A binder for this site on the DUF371 domain-containing protein from Euryarchaeota has to cover a polar surface of strands and loops where acidic and basic side chains lie close together, so a charge attracted by one neighbor may be repelled by the next. All structures and binding effects described here were computed, and none was measured.

The target sequence was: MIIIKAYGDPNIRATHKTTIEITKDDHLTERGDCILGIRADRGLKDIKNFLDSHKGKKLIVEFTVDDLSDRVTGYLDPRLSFLDERDIVIRKSSYICKRTLMINADKSAAEIDRSIVRKLREEKELIVRINSV

The starting design, an 84-residue minibinder, was: MSSKAQKFLNLLDDFLHKIVGRIGRNNAEKITEAFFEYLKEKGKEDKFSVEDIKEIFKEIKKSGVDLPDDIKEAILEMFKKKDQ

Modelled complex:
């Protein structure tokens, strides 16, 4: 199991229909449609060994803020490289790039529990747990 | 095997993320997803043209993402160079 610590930001909107993003970046610009967390303590490259050992399986990603959690399931496609150092992207589509954690996800940013999004706008700590199924 | 679309999208993704200060991080993801969805829906993952890219720009604009003209030109030049 992988645990990533990140934080919310007042600019988080979480309205994008096809992706969820977590980033090491320290700041959000005016609008955060894809992003659920900033100042992540790990990126894809940091967890590559775990991901490579589970390729071809489903991943479950759990987002936790305070007492609230939500889960996203997706496919850990063998073609994924996990080479990006800063960003982690969950995709409902099957598009693959160096920032992609998993594809064919069952939720996007727009589909994450709005109570979680509201707490993230209060700059709360976000815990991201990644397991294979 | 990587399709022509996947290879171009990798180049596009790298380019857009170098200029996120101009277009915003959200727009970079929206643009690459729009390209992917268009090419997949039209069955053009292995063969597409400048005309397809221009159509995608129109669809992106309708969705509320207005790309500056110099960025559109850069994307078209990337396609033309890759197509050779």
């Amino acid at each position: 199991m992988i645990i990533i610590k990140a934080y919310g930001d007042p600019n988080i909107r979480a309205t994008h229909k096809t992706t969820i993003e977590i980033t090491k970046d320290d700041h959000l610009t005016e609008r955060g449609d894809c992003i659920l967390g900033i100042r992540a303590d790990r990126g894809l490259k940091d967890i590559k060994n775990f991901l490579d050992s589970h390729k071809g399986k489903k991943l479950i990603v759990e987002f936790t803020v305070d007492d609230l959690s939500d889960r996203v399931t997706g496919y850990l496609d063998p073609r994924l490289s996990f080479l990006d150092e800063r960003d982690i992207v969950i995709r409902k589509s099957s598009y693959i790039c160096k920032r992609t954690l998993m594809i064919n996800a069952d939720k996007s940013a727009a589909e994450i529990d709005r109570s979680i999004v509201r707490k993230l706008r209060e700059e709360k700590e976000l815990i991201v747990r990644i397991n294979s199924v | 095997m990587s399709s022509k679309a996947q290879k171009f999208l990798n180049l596009l993704d790298d380019f857009l993320h170098k200029i996120v200060g101009r277009i915003g991080r959200n727009n970079a993801e929206k643009i690459t997803e729009a390209f992917f969805e268009y090419l997949k829906e039209k069955g053009k993952e292995d063969k597409f043209s400048v005309e397809d890219i221009k159509e995608i720009f129109k669809e992106i604009k309708k969705s509320g993402v207005d790309l500056p003209d110099d960025i559109k030109e850069a994307i078209l030049e990337m396609f033309k160079k890759k197509d050779q």

The binder met the target with its first two helices. Each variant carried a single substitution and was compared with the baseline, the best design up to that point.

In the binder's second helix, Asn26 to Asp strengthened predicted binding. Asparagine had hydrogen-bonded to the target's backbone at Arg31, Asp33 and Cys34. Aspartate gave up the bond to Arg31, kept the others and came into contact with Ile35. A carboxylate is a good acceptor for backbone amides, which may explain its fit in this loop. The variant became the baseline.

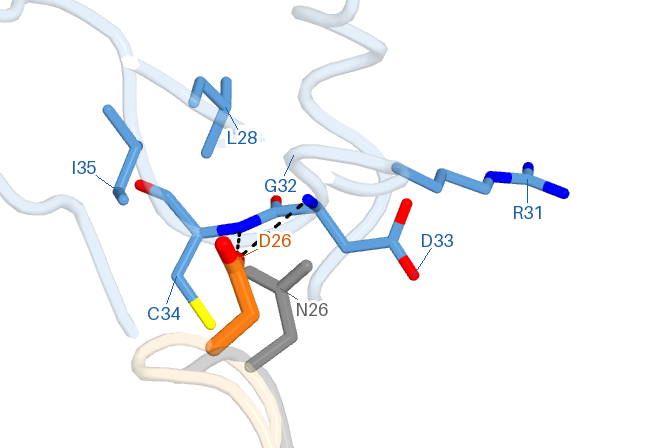
Binder Asn26 to Asp near target Arg31 through Ile35, with the old side chain gray, the new one orange and target residues blue. Here and below, any dashes link polar atoms that lie close in one sampled model; a bond that most other predictions lack is treated as absent in the text.

With Glu33 to His in the binder, predicted binding fell. Glutamate had formed a salt bridge with the target's Arg91, hydrogen-bonded to Thr18 and Ser93, and rested against His16 and Thr19. Histidine held only Thr18, and the lost charge pair was a likely cost. Glu33 stayed.

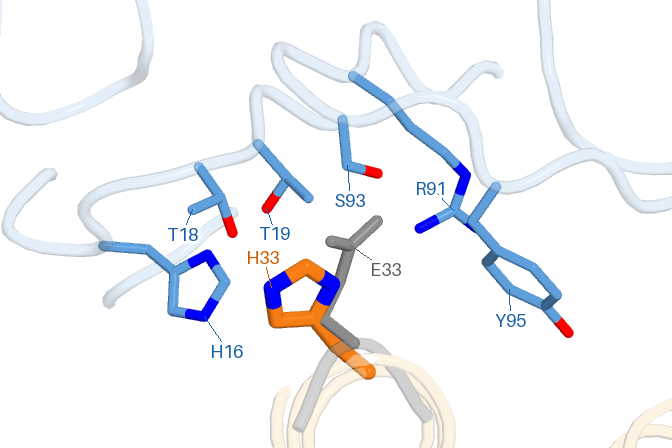
Binder Glu33 to His with target His16, Thr18, Thr19, Arg91 and Ser93.

Per the model, Glu29 to Tyr probably impaired recognition of the target. Glutamate had paired with the target's Arg91 and Arg99, despite sitting near the like charge of Glu21. Tyrosine removed that clash of charges, hydrogen-bonded to the target's Glu21 and Asp87, and lay against Val89. These gains apparently did not repay the lost salt bridges, and the glutamate was retained.

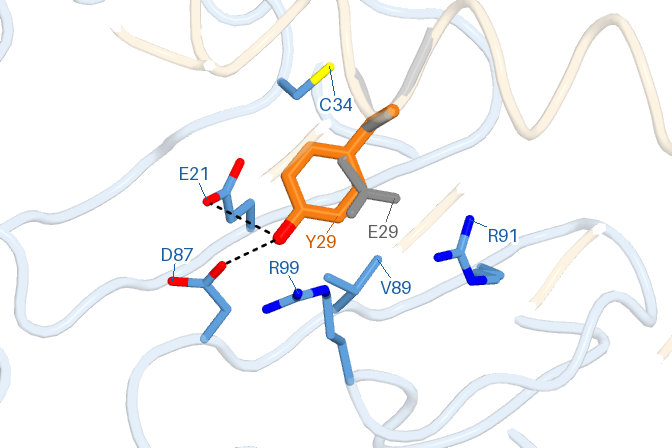
Binder Glu29 to Tyr with target Glu21, Asp87, Val89, Arg91 and Arg99.

Back at binder position 33, Glu33 to Arg greatly weakened predicted binding. The complex could not be modelled reliably, so there were no new contacts to interpret. Presumably a positive charge was unwelcome where glutamate had paired with the target's Arg91. The baseline stood.

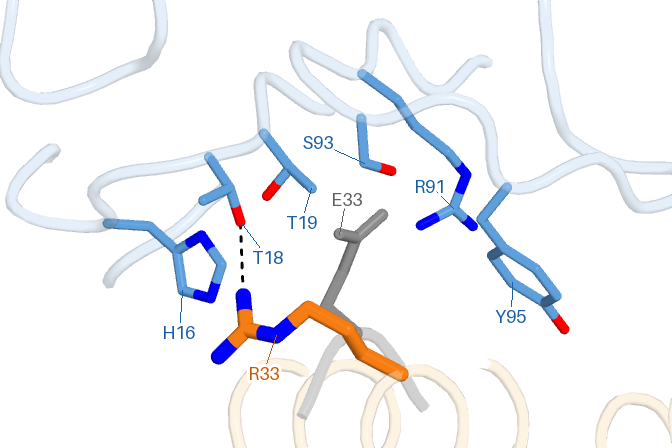
Binder Glu33 to Arg with target Thr18, Thr19, Arg91 and Ser93.

With Lys40 to Leu farther along the second helix, predicted binding stayed about level. Lysine had only grazed the target's Ser94, and leucine made no persistent contact, so there seemed little to gain or lose at this edge. The substitution was not kept.

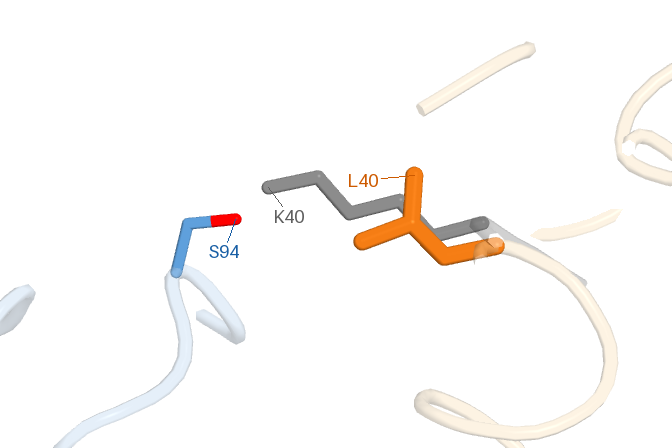
Binder Lys40 to Leu beside target Ser94.

Asp14 to Lys, in the binder's first helix, probably left recognition intact, according to the model. Aspartate's salt bridge with the target's Lys98 disappeared, and lysine found no lasting partner. Exposed charge pairs often contribute little because water competes for both sides, and this may have been such a case. Asp14 remained.

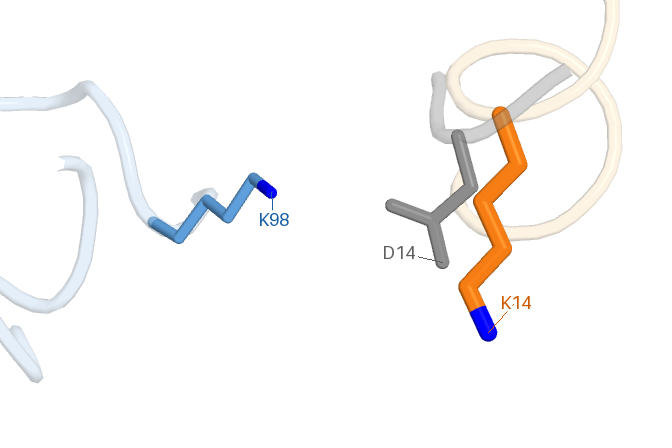
Binder Asp14 to Lys beside target Lys98.

In the second helix, Asp26 to Ser weakened predicted binding. Serine hydrogen-bonded to the target's Asp33, and its main chain bonded to that of Arg31, but aspartate's contacts with Gly32, Cys34 and Ile35 were gone. The small hydroxyl seemed unable to engage as much of the loop, and aspartate was kept.

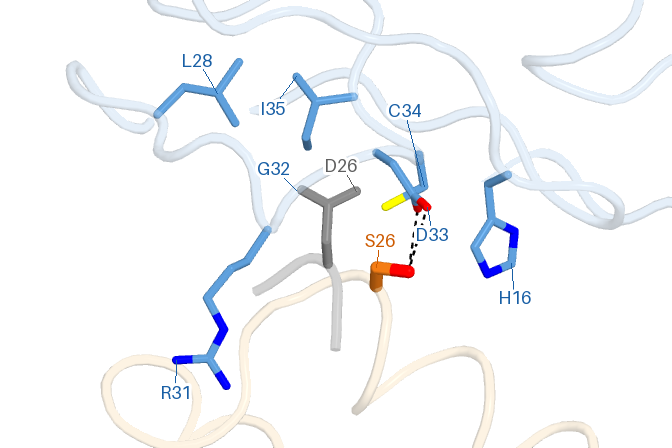
Binder Asp26 to Ser against the target loop from Arg31 to Ile35.

With the binder's Arg25 changed to Asp, predicted binding dropped. Arginine had formed salt bridges with the target's Asp25 and Asp87. The new carboxylate lost these and sat close to the target's Glu21 and Asp87, plausibly turning attraction into repulsion. It was discarded.

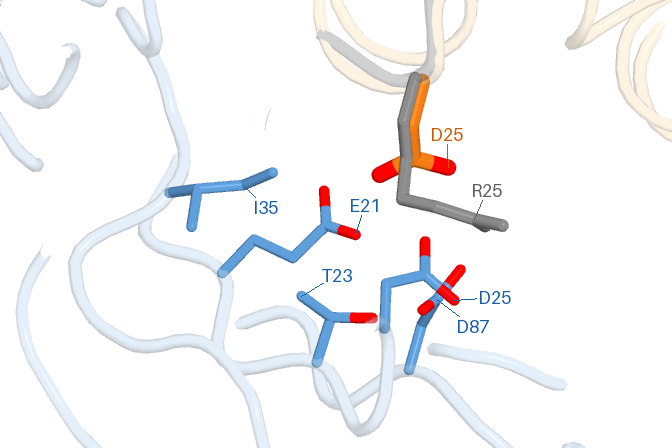
Binder Arg25 to Asp with target Glu21, Asp25 and Asp87.

The model suggested that Lys30 to Gln in the binder impaired recognition. Lysine had paired with the target's Asp33 while touching His16 and Cys34, whereas neutral glutamine retained only His16. Losing the charge pair and part of the loop contact was the likely reason, and Lys30 stayed.

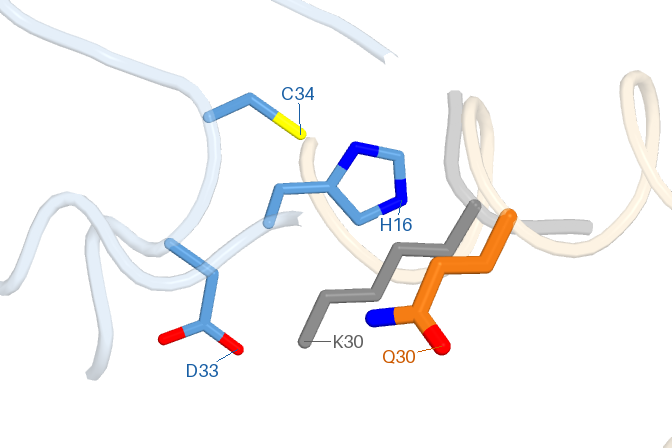
Binder Lys30 to Gln with target His16, Asp33 and Cys34.

In the first helix, Asp13 to Glu strengthened predicted binding. Aspartate had touched the target's Cys97 and paired with Arg99. Glutamate, longer by a methylene, kept both and also formed a salt bridge with Arg91. The binder's Gln6, Leu9 and Asn10 gained contacts with the target's Tyr95, although its His17 and Glu29 lost bonds to Arg99. The extra reach seemed to place the charge better, and this became the baseline.

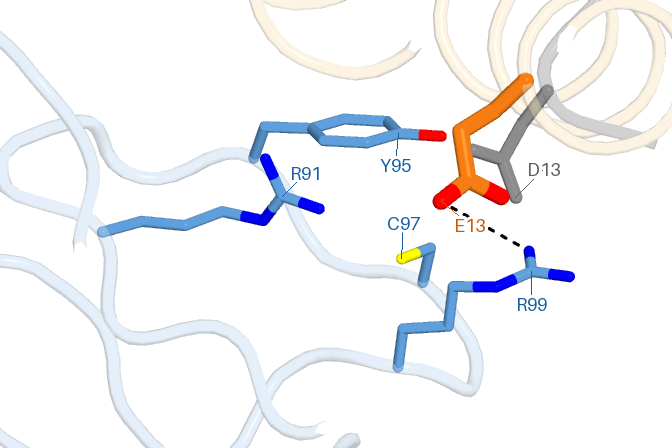
Binder Asp13 to Glu with target Arg91, Tyr95, Cys97 and Arg99.

With Arg25 to Lys in the binder, predicted binding rose. Lysine preserved the salt bridges to the target's Asp25 and Asp87 and lay against both, though it lost arginine's pairing with Glu21. Next door, the binder's Asp26 gained a hydrogen bond to the backbone of the target's Ile35. Perhaps the slimmer side chain let this region settle more closely. Lys25 was carried forward.

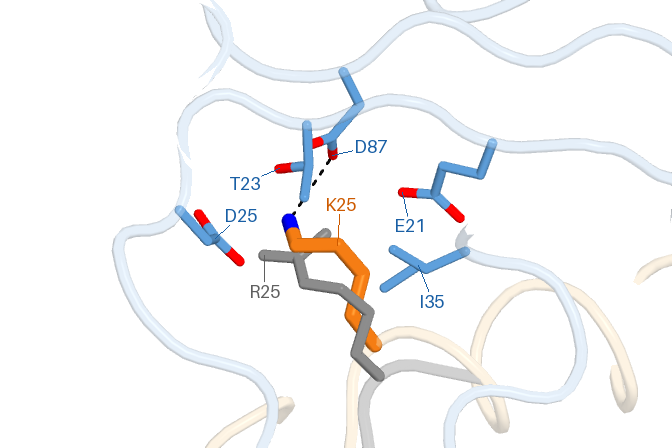
Binder Arg25 to Lys with target Glu21, Asp25, Ile35 and Asp87.

By the model's account, Asp26 to Glu in the binder probably impaired recognition. Glutamate bonded to the same target backbone at Asp33, Cys34 and Ile35 and touched even more of the loop, so its own contacts did not explain the decline. A longer, more flexible chain may have been costlier to hold in place. Asp26 was retained.

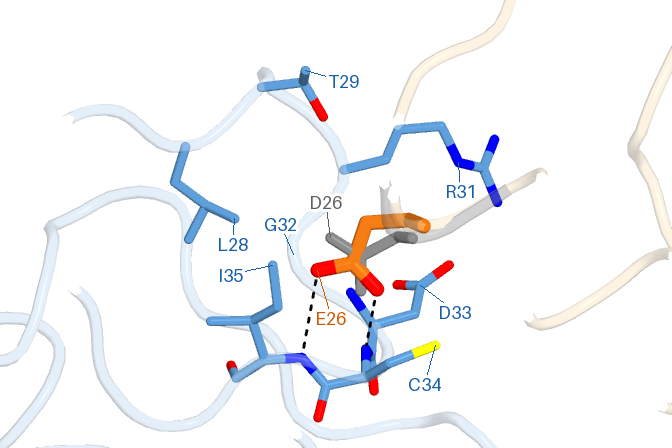
Binder Asp26 to Glu against target Arg31 through Ile35.

In a binder loop, Glu45 to Leu strengthened predicted binding. Neither residue made lasting contact with the target, and small shifts around the binder's Asp26 and Lys30 offered no clear explanation. Any benefit was presumably indirect, perhaps through the binder's own fold. Leu45 joined the baseline.

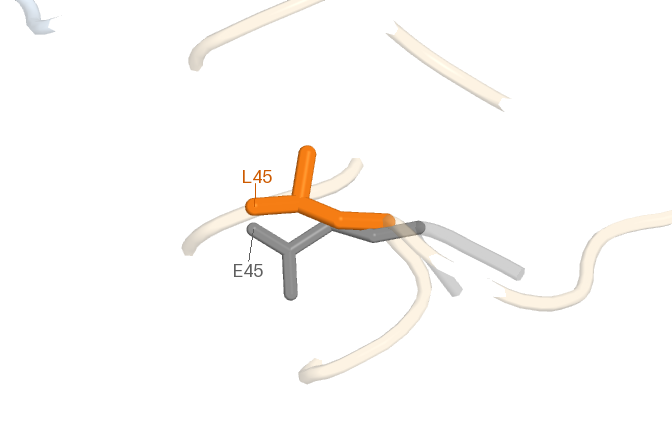
Binder Glu45 to Leu, with no target residue near enough to be drawn.

With Val20 to Pro in the loop between the binder's first two helices, predicted binding improved. Neither valine nor proline engaged the target consistently, although the binder's Asp26 regained a backbone bond to the target's Ile35 that the previous substitution had lost. Proline restricts the main chain and may have helped position the helices, but the contacts did not establish this. It was carried forward.

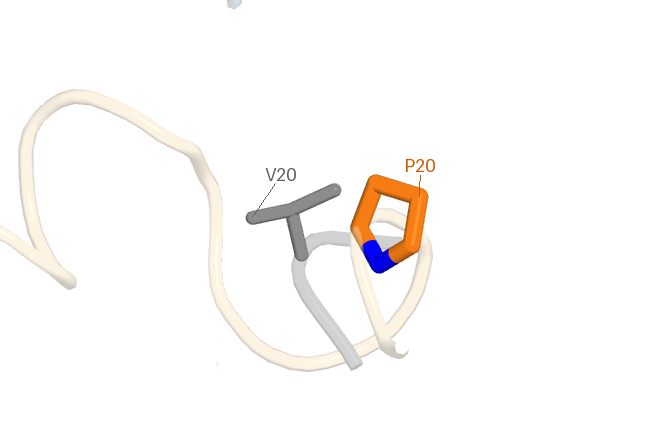
Binder Val20 to Pro, with no target residue close enough to appear.

Per the model, Phe36 to Gln in the second helix severely impaired recognition. The phenyl ring had covered the target's Ser93, Ser94 and Tyr95, while glutamine reached only Tyr95. The binder's Asn10, Glu13 and His17 also lost hydrogen bonds to the target. A flexible amide seemed a poor replacement for a broad nonpolar face, and Phe36 stayed.

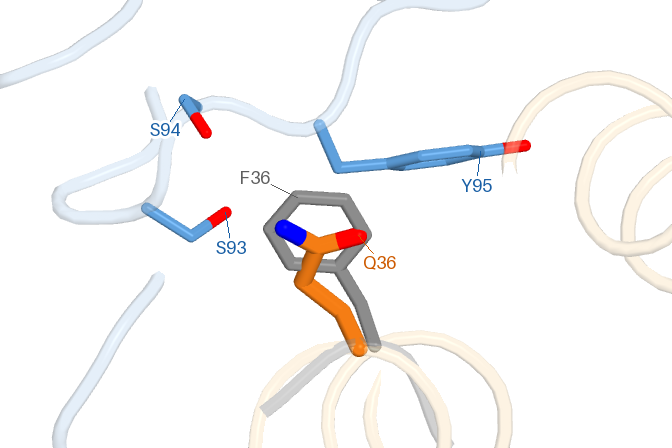
Binder Phe36 to Gln with target Ser93, Ser94 and Tyr95.

At the start of that helix, Lys25 to Asn left predicted binding about as it was. Asparagine gave up the salt bridges to the target's Asp25 and Asp87, instead hydrogen-bonding to its Asp25, Thr29 and the backbone of His27, and touching Leu28. Positive charge therefore seemed dispensable here if other polar contacts replaced it. The baseline kept lysine.

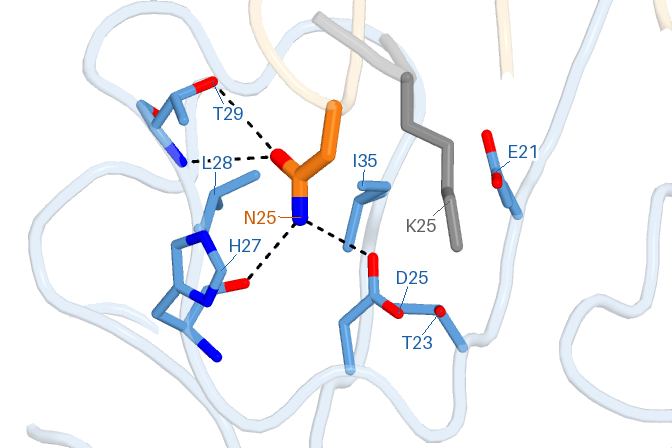
Binder Lys25 to Asn with target Asp25, His27, Leu28 and Thr29.

With Glu13 to Met in the first helix, predicted binding fell sharply. Glutamate had bridged the target's Arg91 and Arg99 and hydrogen-bonded to Tyr95, all of which methionine merely brushed. Since the two side chains have similar reach, the missing carboxylate was the likely cause. Glu13 was kept.

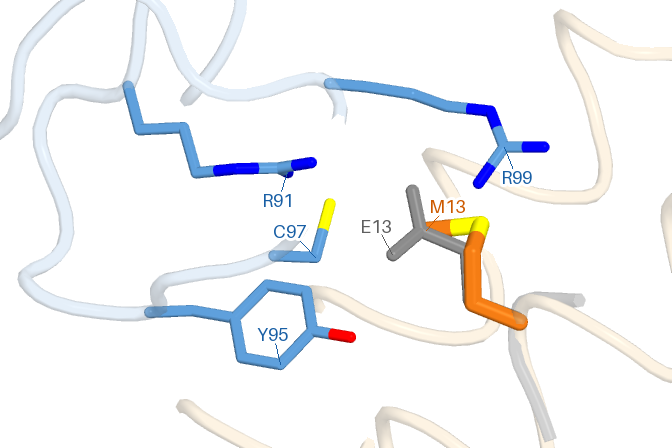
Binder Glu13 to Met with target Arg91, Tyr95, Cys97 and Arg99.

The best design combined Asp13 to Glu, Val20 to Pro, Arg25 to Lys, Asn26 to Asp and Glu45 to Leu. It was predicted to bind far better than the starting design, and its interface was modelled with confidence.

Its sequence was: MSSKAQKFLNLLEDFLHKIPGRIGKDNAEKITEAFFEYLKEKGKLDKFSVEDIKEIFKEIKKSGVDLPDDIKEAILEMFKKKDQ

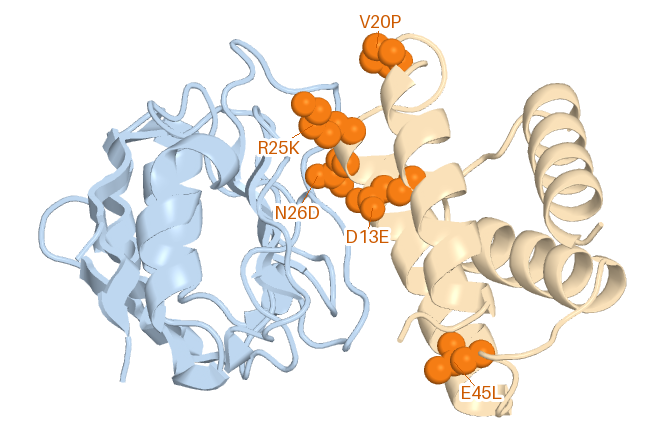
The whole final complex, with the target pale blue, the binder pale orange and the side chains that differ from the start shown as orange spheres.

For this target, the predictions favor glutamates at binder positions 13, 29 and 33, gathered around the target's Arg91, with Glu13 also reaching Arg99. Beside them they favor a broad nonpolar side chain, Phe36, over the target's Ser93 to Tyr95. At the target loop from Gly32 to Ile35, they prefer a short carboxylate at binder position 26 to bond with the backbone, and Lys30 to pair with the target's Asp33. Binder position 25 faces an acidic patch and is best given lysine or a neutral asparagine. Pro20 and Leu45 are favored without direct contact, while binder positions 14 and 40 tolerated the substitutions tried.

The changes to avoid in the binder, by these predictions, are neutralizing the three central glutamates, putting a positive charge at 33 or a negative one at 25, shortening or lengthening Asp26, removing the charge of Lys30, and trading the ring of Phe36 for a polar amide.